# Designing an antibody Fv against a Corynebacterium phosphopantetheine-binding protein

Target sequence: MTAQRDRVAEFVCEILYIDDEDLIDGDDTDLREFGLDSVRFMMLLDALELTGEEGVVQRIFAVPTIRTLVEETCRR

Starting Fv: VH: EVQLQQSGAELVKPGASVKLSCKASGYTFTKFGIHWVKQRPGRGLEWIGRIRSSTGITKYNLKFKSKATLTVDKPSSTAYMQLSSLTSEDSAVYYCARRGKGRDSTLGYWGQGTTLTVSS VL: QAVVTQESALTTSPGETVTLTCRSSTGAVTTIHFANWVQEKPRHLFTGLIGGTNNRNPGVPARFSGSLIGNKAALTITGAQTEDEAIYFCALVIDFDDVFGGGTKLTVL

Co-folded model of the target and the binder:
Amino acid sequence: MTAQRDRVAEFVCEILYIDDEDLIDGDDTDLREFGLDSVRFMMLLDALELTGEEGVVQRIFAVPTIRTLVEETCRR
Amino acid sequence: EVQLQQSGAELVKPGASVKLSCKASGYTFTKFGIHWVKQRPGRGLEWIGRIRSSTGITKYNLKFKSKATLTVDKPSSTAYMQLSSLTSEDSAVYYCARRGKGRDSTLGYWGQGTTLTVSS
Amino acid sequence: QAVVTQESALTTSPGETVTLTCRSSTGAVTTIHFANWVQEKPRHLFTGLIGGTNNRNPGVPARFSGSLIGNKAALTITGAQTEDEAIYFCALVIDFDDVFGGGTKLTVL
Repeated sequence: MTAQRDRVAEFVCEILYIDDEDLIDGDDTDLREFGLDSVRFMMLLDALELTGEEGVVQRIFAVPTIRTLVEETCRR
Repeated sequence: EVQLQQSGAELVKPGASVKLSCKASGYTFTKFGIHWVKQRPGRGLEWIGRIRSSTGITKYNLKFKSKATLTVDKPSSTAYMQLSSLTSEDSAVYYCARRGKGRDSTLGYWGQGTTLTVSS
Repeated sequence: QAVVTQESALTTSPGETVTLTCRSSTGAVTTIHFANWVQEKPRHLFTGLIGGTNNRNPGVPARFSGSLIGNKAALTITGAQTEDEAIYFCALVIDFDDVFGGGTKLTVL
């Protein structure tokens, strides 16, 4: 959903301190390129209310992109 | 060349509202958000908030949440900040600013500032 | 409400090394605070110097470096020049807000 995607992108940009120019592959941009360490990863999951979900951490960590985050928020 | 051109100085009465503008050029407006900063002598800089130019989504410093309203007009590549219910505490120089490109960049591009004077 | 504190003024001489610091009332400054350094010269001329603790913006002279020292962010000018006389603001991201310090006035005699 466009509105949900926009909310996810907003949290990603705030936590990683980046702008739309930095998303060179759009929603498929590899967020590890912007210093997504374990602390920032958990901040992001917490902001998106994903910390309690089974298997979520592993799925997002495997493909850490806005697209994956949006998909996980829609799964719950 | 990236430029942020701000509107001219304002002299306004207490209780009024004012709308300050920041016209961007030299880059794709929707690729960077616009930050707004307040400067008073002896008080340093205060971050007011940011607006994401692509979506219009805003984030405000809680101190300014009821004072400032940020908007953008994509066709004119212009960001606006409206300040409401003005008091003498709102007298300051106000800047718009944009981050530089790349990971972990800072506010690299600043407007020239708009001086607001609130006087009876 | 977080407060970011900087030295109010420092004096150095051309060729000397000087370090400016940036402290948070909330605790130690770490990489999650994205420490930023901005230079203000006369006529409201602002230049972004350092972002993300230690990343120099393109075009910023190599004598400017950023680091974390003793729970503070630090800006070091190695071999200060007379044109470095300016006000230096740090900013930290705390609870997703940019929080500026009061600024350090650097005098180069």

The target is a phosphopantetheine-binding protein from Corynebacterium. The site centres on its Tyr17–Ile18–Asp19 loop and the acidic helical stretches on either side, with Asp6, Glu10 and Glu14 before the loop and Asp20, Glu21 and Asp22 after it. Target Phe34 and Arg40 also belong to the site.

All structures and binding effects described here are predicted by computation, and none is measured. Residues are numbered sequentially along each chain. Each step is compared with the parent sequence, meaning the best design so far.

## The aromatic contacts and the heavy-chain loops

Step 1 combines heavy-chain F32R with light-chain F96I and ranks far worse. In the parent sequence, Phe32 of CDR-H1 rests against target Asp19 and Glu21, while Phe96 of CDR-L3 covers target Glu14, Ile15 and Met43. The variant cannot be placed reliably on the target. Lost aromatic packing is a plausible cause, but the substitutions cannot be separated.

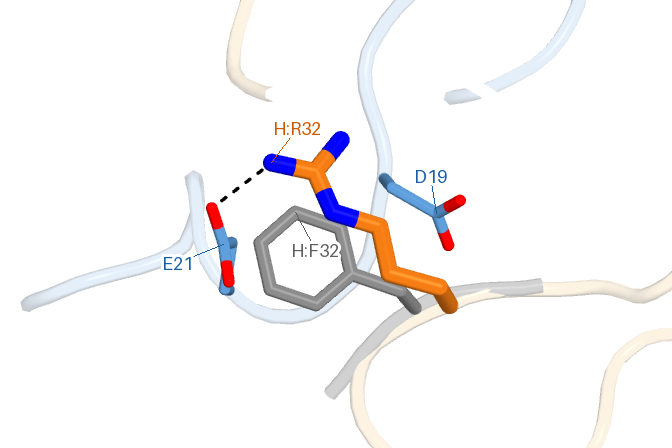
Heavy-chain F32R beside target Asp19 and Glu21, with the old side chain gray, the new one orange and target residues blue. The close-ups each come from a single predicted structure, whose polar contacts are dashed; the discussion ignores those that don't recur across predictions.

In step 2, heavy-chain S105N and light-chain F34Q make the modelled interaction much weaker. Ser105 of CDR-H3 only grazes target Tyr17, whereas Phe34 of CDR-L1 lies against target Leu16 and Tyr17. No dependable complex emerges. Polar glutamine may be a poor match for that hydrophobic patch, though it is not tested alone.

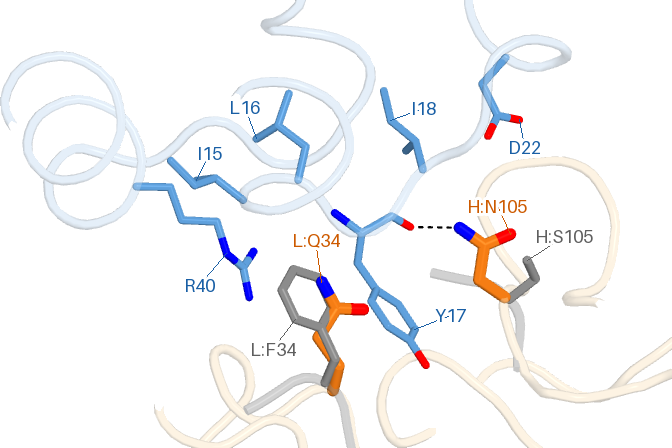
Light-chain F34Q and heavy-chain S105N around target Leu16, Tyr17 and Ile18.

Step 3, heavy-chain R103L, is computed to be strongly unfavorable. This CDR-H3 arginine contacts target Phe34. Leucine might seem a natural partner for an aromatic ring, yet the variant's position is uncertain, and the contacts do not explain why.

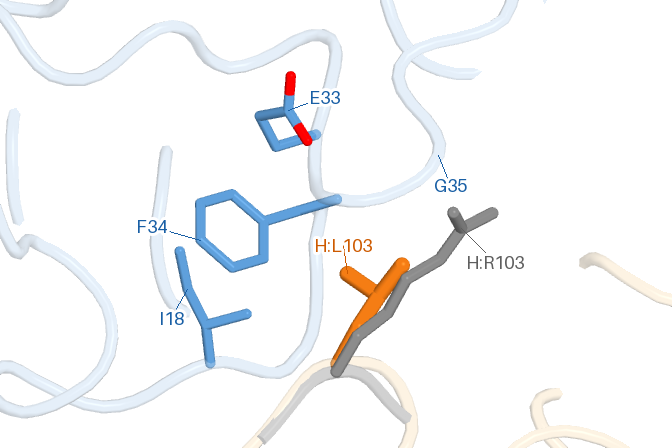
Heavy-chain R103L, overlaid on the parent's pose, near target Ile18 and Phe34.

With heavy-chain R52L in step 4, the design is far less likely to bind, by the model. Arg52 of CDR-H2 forms salt bridges with target Glu10 and Asp20 and touches Ala9 and Cys13. Leucine gives no trustworthy pose. The salt bridges probably outweigh any repulsion between Arg52 and nearby target Arg5.

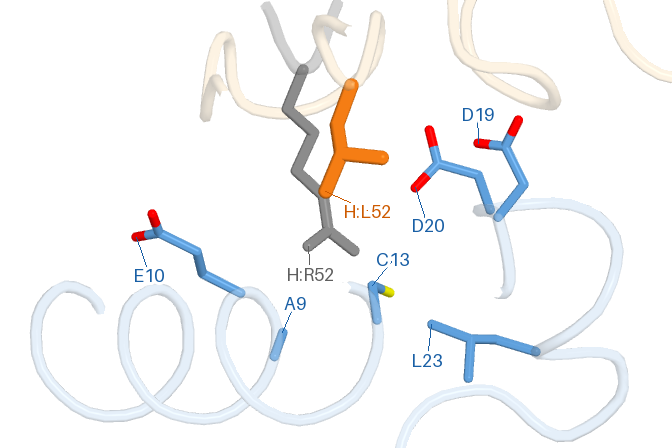
Heavy-chain R52L among target Ala9, Glu10, Cys13 and Asp20.

Step 5 pairs heavy-chain I57Y with light-chain N36D, and the modelled interface deteriorates sharply. Ile57 of CDR-H2 sits against target Asp6 and Glu10, and Asn36 of CDR-L1 just reaches target Tyr17. The new contacts are unresolved. Tyrosine could crowd the helix, or aspartate could be unwelcome near an acidic site.

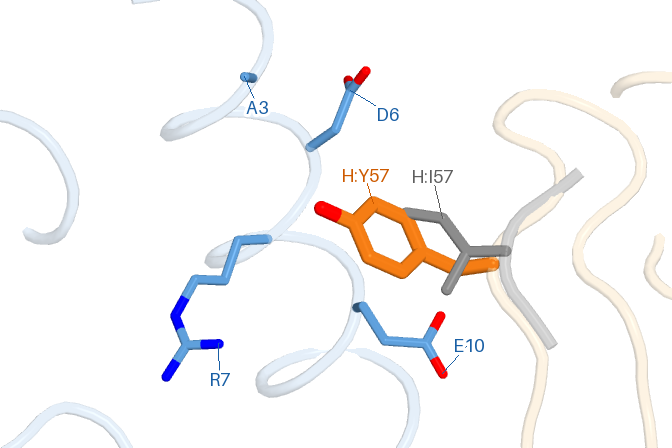
Heavy-chain I57Y next to target Asp6, Arg7 and Glu10.

Heavy-chain F32W and G102D, in step 6, rank worse. Phe32 meets target Asp19 and Glu21, and the backbone of Gly102 in CDR-H3 hydrogen-bonds to target Asp22. Without a reliable structure for the variant, both the larger ring and repulsion between aspartates remain possible causes.

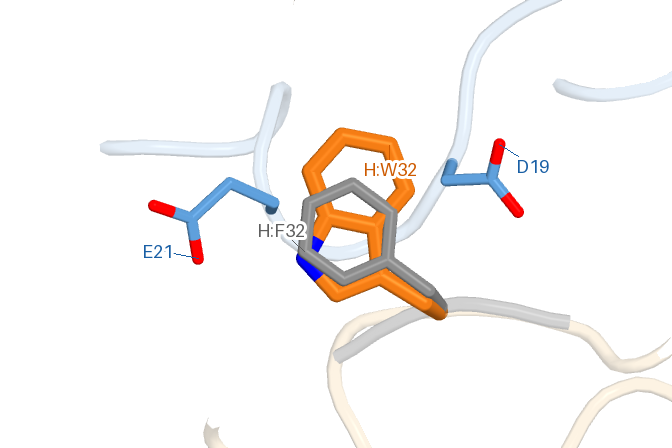
Heavy-chain F32W with target Asp19 and Glu21.

In step 7, heavy-chain K59R and R103P improve the modelled interface, and both are carried forward. Arg59 in CDR-H2, like the lysine before it, only brushes target Glu14. Pro103 keeps the contact with target Phe34. Elsewhere, heavy-chain Lys101 gains packing and a salt bridge with target Glu21, while light-chain Phe96 leaves target Met43. Proline may hold CDR-H3 in a useful shape that leucine does not, but neither substitution can be credited alone.

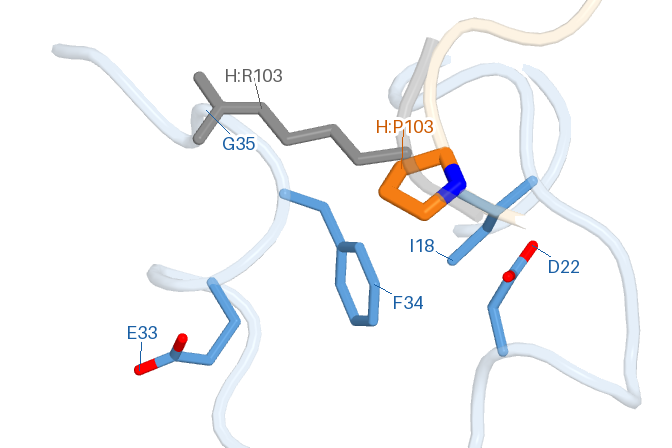
Heavy-chain R103P near target Ile18, Asp22 and Phe34.

## Around the target's Tyr17 loop

Step 8, heavy-chain R99L, ranks far worse than the new parent sequence. Arg99 of CDR-H3 lies against target Tyr17, hydrogen-bonds to its backbone and forms a salt bridge with Asp19. A leucine side chain can make neither polar interaction, which may be why no convincing pose is found.

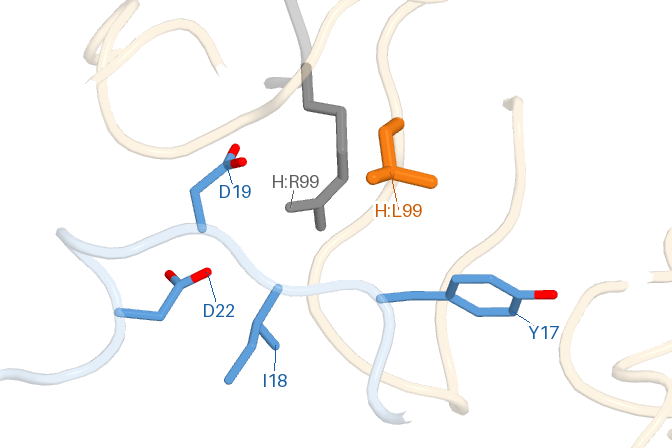
Heavy-chain R99L facing target Tyr17, Ile18 and Asp19.

Step 9 introduces heavy-chain K31Y and S54D, a pair computed to be highly unfavorable. Lys31 of CDR-H1 touches target Asp20 and Glu21 and bonds to them backbone to backbone, while Ser54 of CDR-H2 hydrogen-bonds to Asp20. The variant's placement is unclear. Putting a carboxylate beside Asp20 is a likely cost, although the tyrosine may contribute.

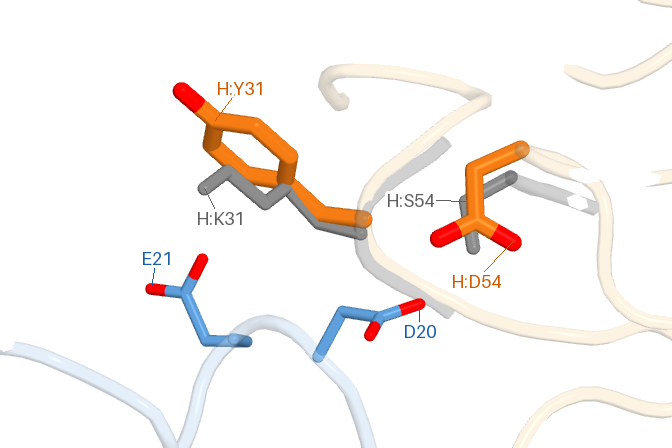
Heavy-chain K31Y and S54D, overlaid on the parent's pose, beside target Asp20 and Glu21.

Heavy-chain R99K, in step 10, makes the modelled interaction much stronger and joins the parent sequence. Lysine keeps the packing against target Tyr17 and the hydrogen bond to its backbone. The salt bridge to target Asp19 disappears, as does the one between heavy-chain Lys101 and target Glu21, so the contacts do not account for the gain. Taken with the leucine result, this suggests that the position needs a charged hydrogen-bond donor and accommodates lysine's smaller end group more easily.

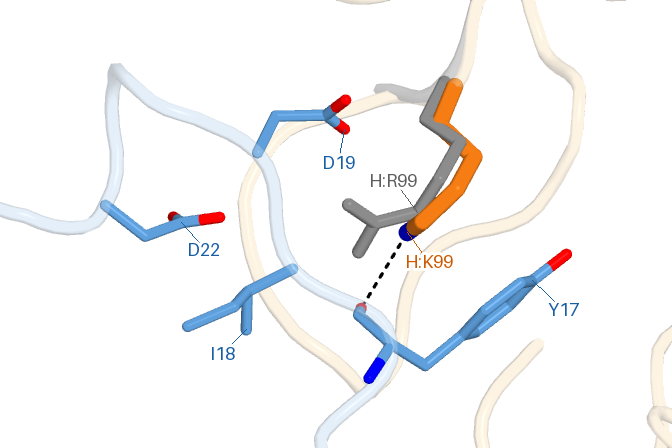
Heavy-chain R99K facing target Tyr17, Ile18 and Asp19.

Step 11, heavy-chain R52T with P103I, leaves the design much less likely to bind, by the model. Arg52 pairs with target Glu10 and Asp20, and Pro103 nestles against target Ile18 and Phe34. No reliable complex is predicted. Losing the charge, the proline's rigidity or both could be responsible.

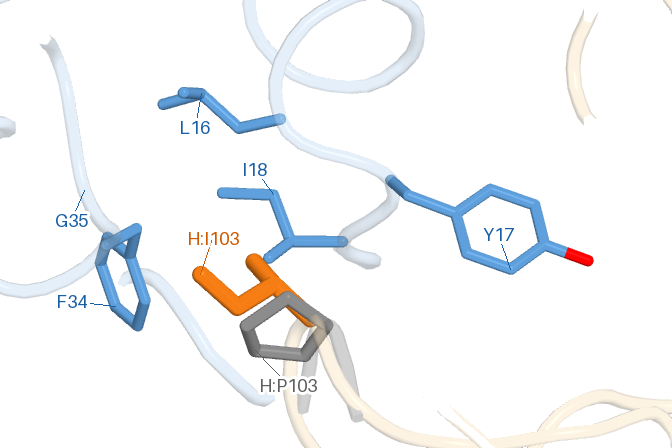
Heavy-chain P103I, overlaid on the parent's pose, near target Ile18 and Phe34.

## The light-chain side of the interface

Step 12 combines heavy-chain G33A with light-chain I32L and ranks better, so both are kept. Ala33 in CDR-H1 preserves glycine's backbone hydrogen bond to target Asp19. In CDR-L1, Ile32 contacts target Arg40, and leucine extends that contact to Val39. Heavy-chain Arg52 also switches a salt bridge from target Asp20 to Asp19. Broader hydrophobic packing or a less flexible CDR-H1 might explain the gain.

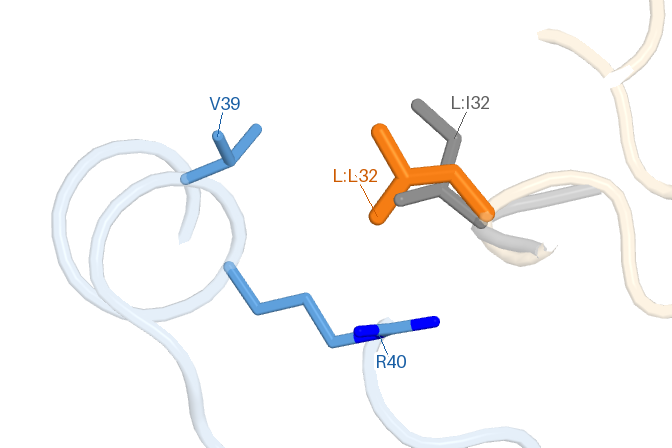
Light-chain I32L beside target Val39 and Arg40.

In step 13, heavy-chain T30S and light-chain F96A leave the ranking about the same and are not adopted. Either residue at position 30 of CDR-H1 scarcely reaches target Asp20. Phe96 covers target Phe11, Glu14 and Ile15, whereas alanine retains only Glu14. Heavy-chain Arg52 loses contact with target Cys13, and heavy-chain Arg59 loses the salt bridge it has by now formed with target Glu14. The ring at light-chain position 96 appears dispensable in this setting.

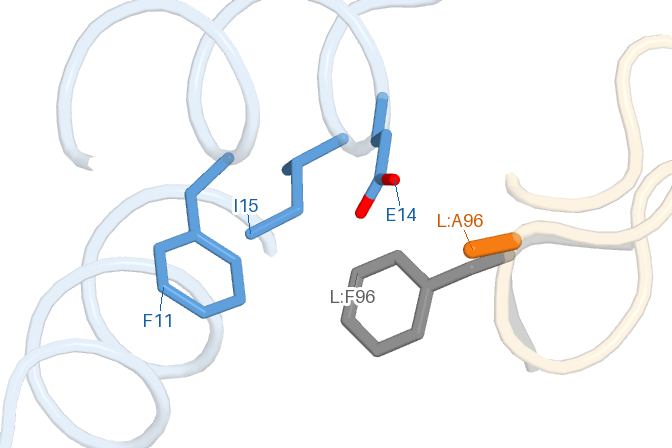
Light-chain F96A with target Phe11, Glu14 and Ile15.

Light-chain D98E, in step 14, leaves the modelled interaction essentially unchanged, and the parent sequence stays. Both acids at this CDR-L3 position touch target Tyr17 and hydrogen-bond to it, so the extra methylene seems to be tolerated without benefit.

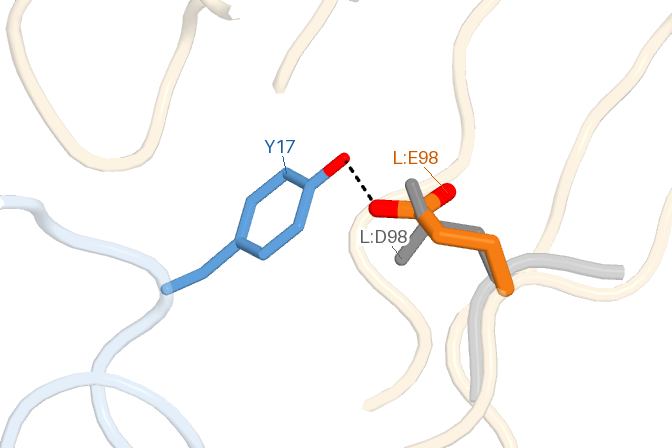
Light-chain D98E next to target Tyr17.

## CDR-H1 and CDR-H2 on the acidic face

Step 15 tries heavy-chain R52L in the current parent sequence, and again it ranks far worse. Arg52 now lies against target Glu10 and Cys13, with salt bridges to Glu10 and Asp19. The leucine variant has no well-defined pose, reinforcing the inference that this acidic cluster needs a positive partner.

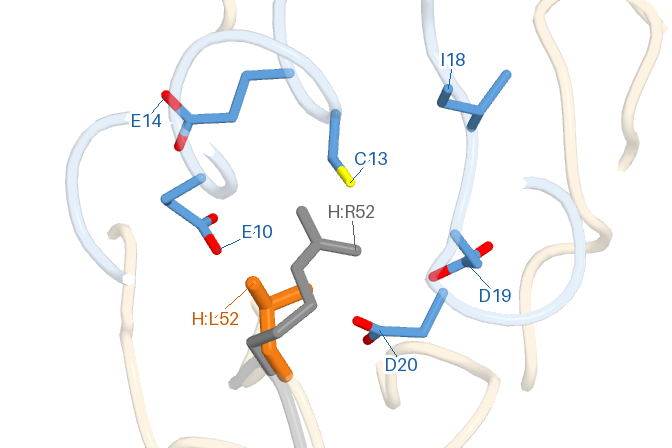
Heavy-chain R52L, overlaid on the parent's pose, among target Glu10, Cys13 and Asp19.

With heavy-chain R59Y in step 16, the modelled interaction gets weaker. The salt bridge to target Glu14 gives way to a marginal contact, and heavy-chain Arg52 loses its packing against target Glu10. Lost charge may matter, but the same bridge vanishes without penalty in step 13, so that bond is unlikely to be the whole explanation.

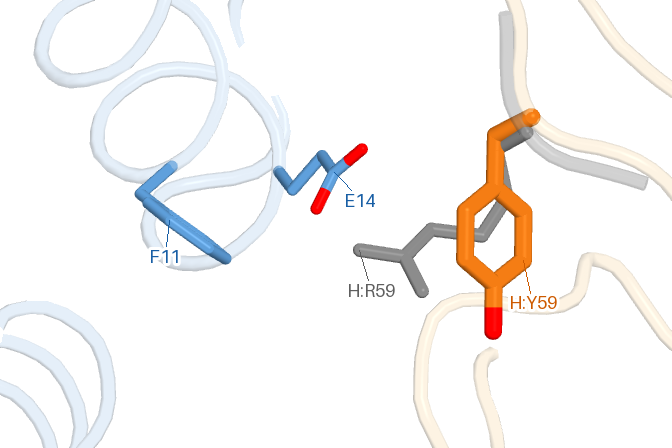
Heavy-chain R59Y near target Phe11 and Glu14.

Step 17, heavy-chain F32L with R59V, is computed to be very unfavorable. It removes both the ring against target Asp19 and Glu21 and the charge paired with target Glu14. The variant cannot be positioned with confidence, and either loss may contribute.

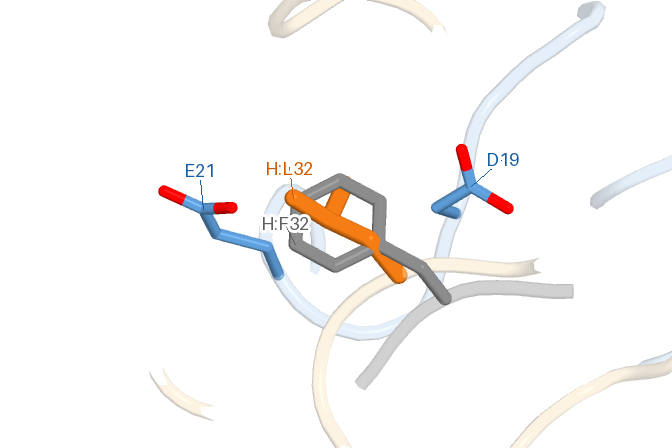
Heavy-chain F32L beside target Asp19 and Glu21.

In step 18, heavy-chain F32H makes the modelled interface deteriorate severely. Phenylalanine's contacts with target Asp19 and Glu21 have no dependable counterpart in the variant. Because this substitution stands alone, it suggests that a smaller, more polar ring cannot replace the phenyl group.

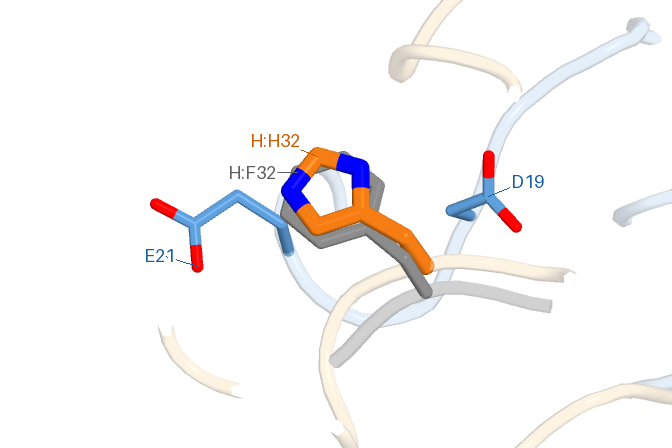
Heavy-chain F32H, overlaid on the parent's pose, beside target Asp19 and Glu21.

## The whole interface

The best design comes from step 12. It carries heavy-chain G33A, K59R, R99K and R103P with light-chain I32L, ranks far better than the start, and has a confidently predicted interface.

Final Fv: VH: EVQLQQSGAELVKPGASVKLSCKASGYTFTKFAIHWVKQRPGRGLEWIGRIRSSTGITRYNLKFKSKATLTVDKPSSTAYMQLSSLTSEDSAVYYCARKGKGPDSTLGYWGQGTTLTVSS VL: QAVVTQESALTTSPGETVTLTCRSSTGAVTTLHFANWVQEKPRHLFTGLIGGTNNRNPGVPARFSGSLIGNKAALTITGAQTEDEAIYFCALVIDFDDVFGGGTKLTVL

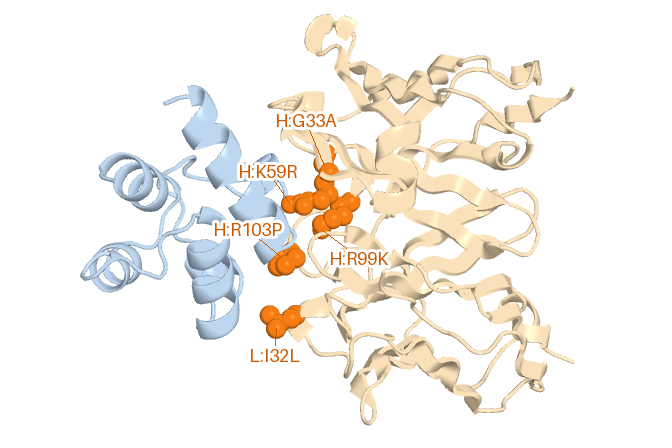
The final complex, with the target pale blue, the binder pale orange and side chains that differ from the start as orange spheres.

The predictions favor a positively charged heavy chain over the target's acids: Arg50, Arg52 and Arg59 towards Glu10, Glu14 and Asp19, and Lys101 towards Glu21. Of these, Arg52 has the strongest support, while Arg50 and Lys101 are untested. At target Tyr17 they favor lysine at heavy-chain position 99, accompanied by light-chain Phe34 and either acid at light-chain position 98.

For packing, the preferred design keeps heavy-chain Phe32 against target Asp19 and Glu21. It also places heavy-chain Pro103 on target Ile18 and Phe34, and light-chain Leu32 on target Val39 and Arg40, though each of these arrives with another substitution. The predictions argue against leucine at heavy-chain positions 52, 99 and 103, histidine at 32 and tyrosine at 59. On the weaker evidence of paired substitutions, they also discourage new acids near target Asp20 and Asp22.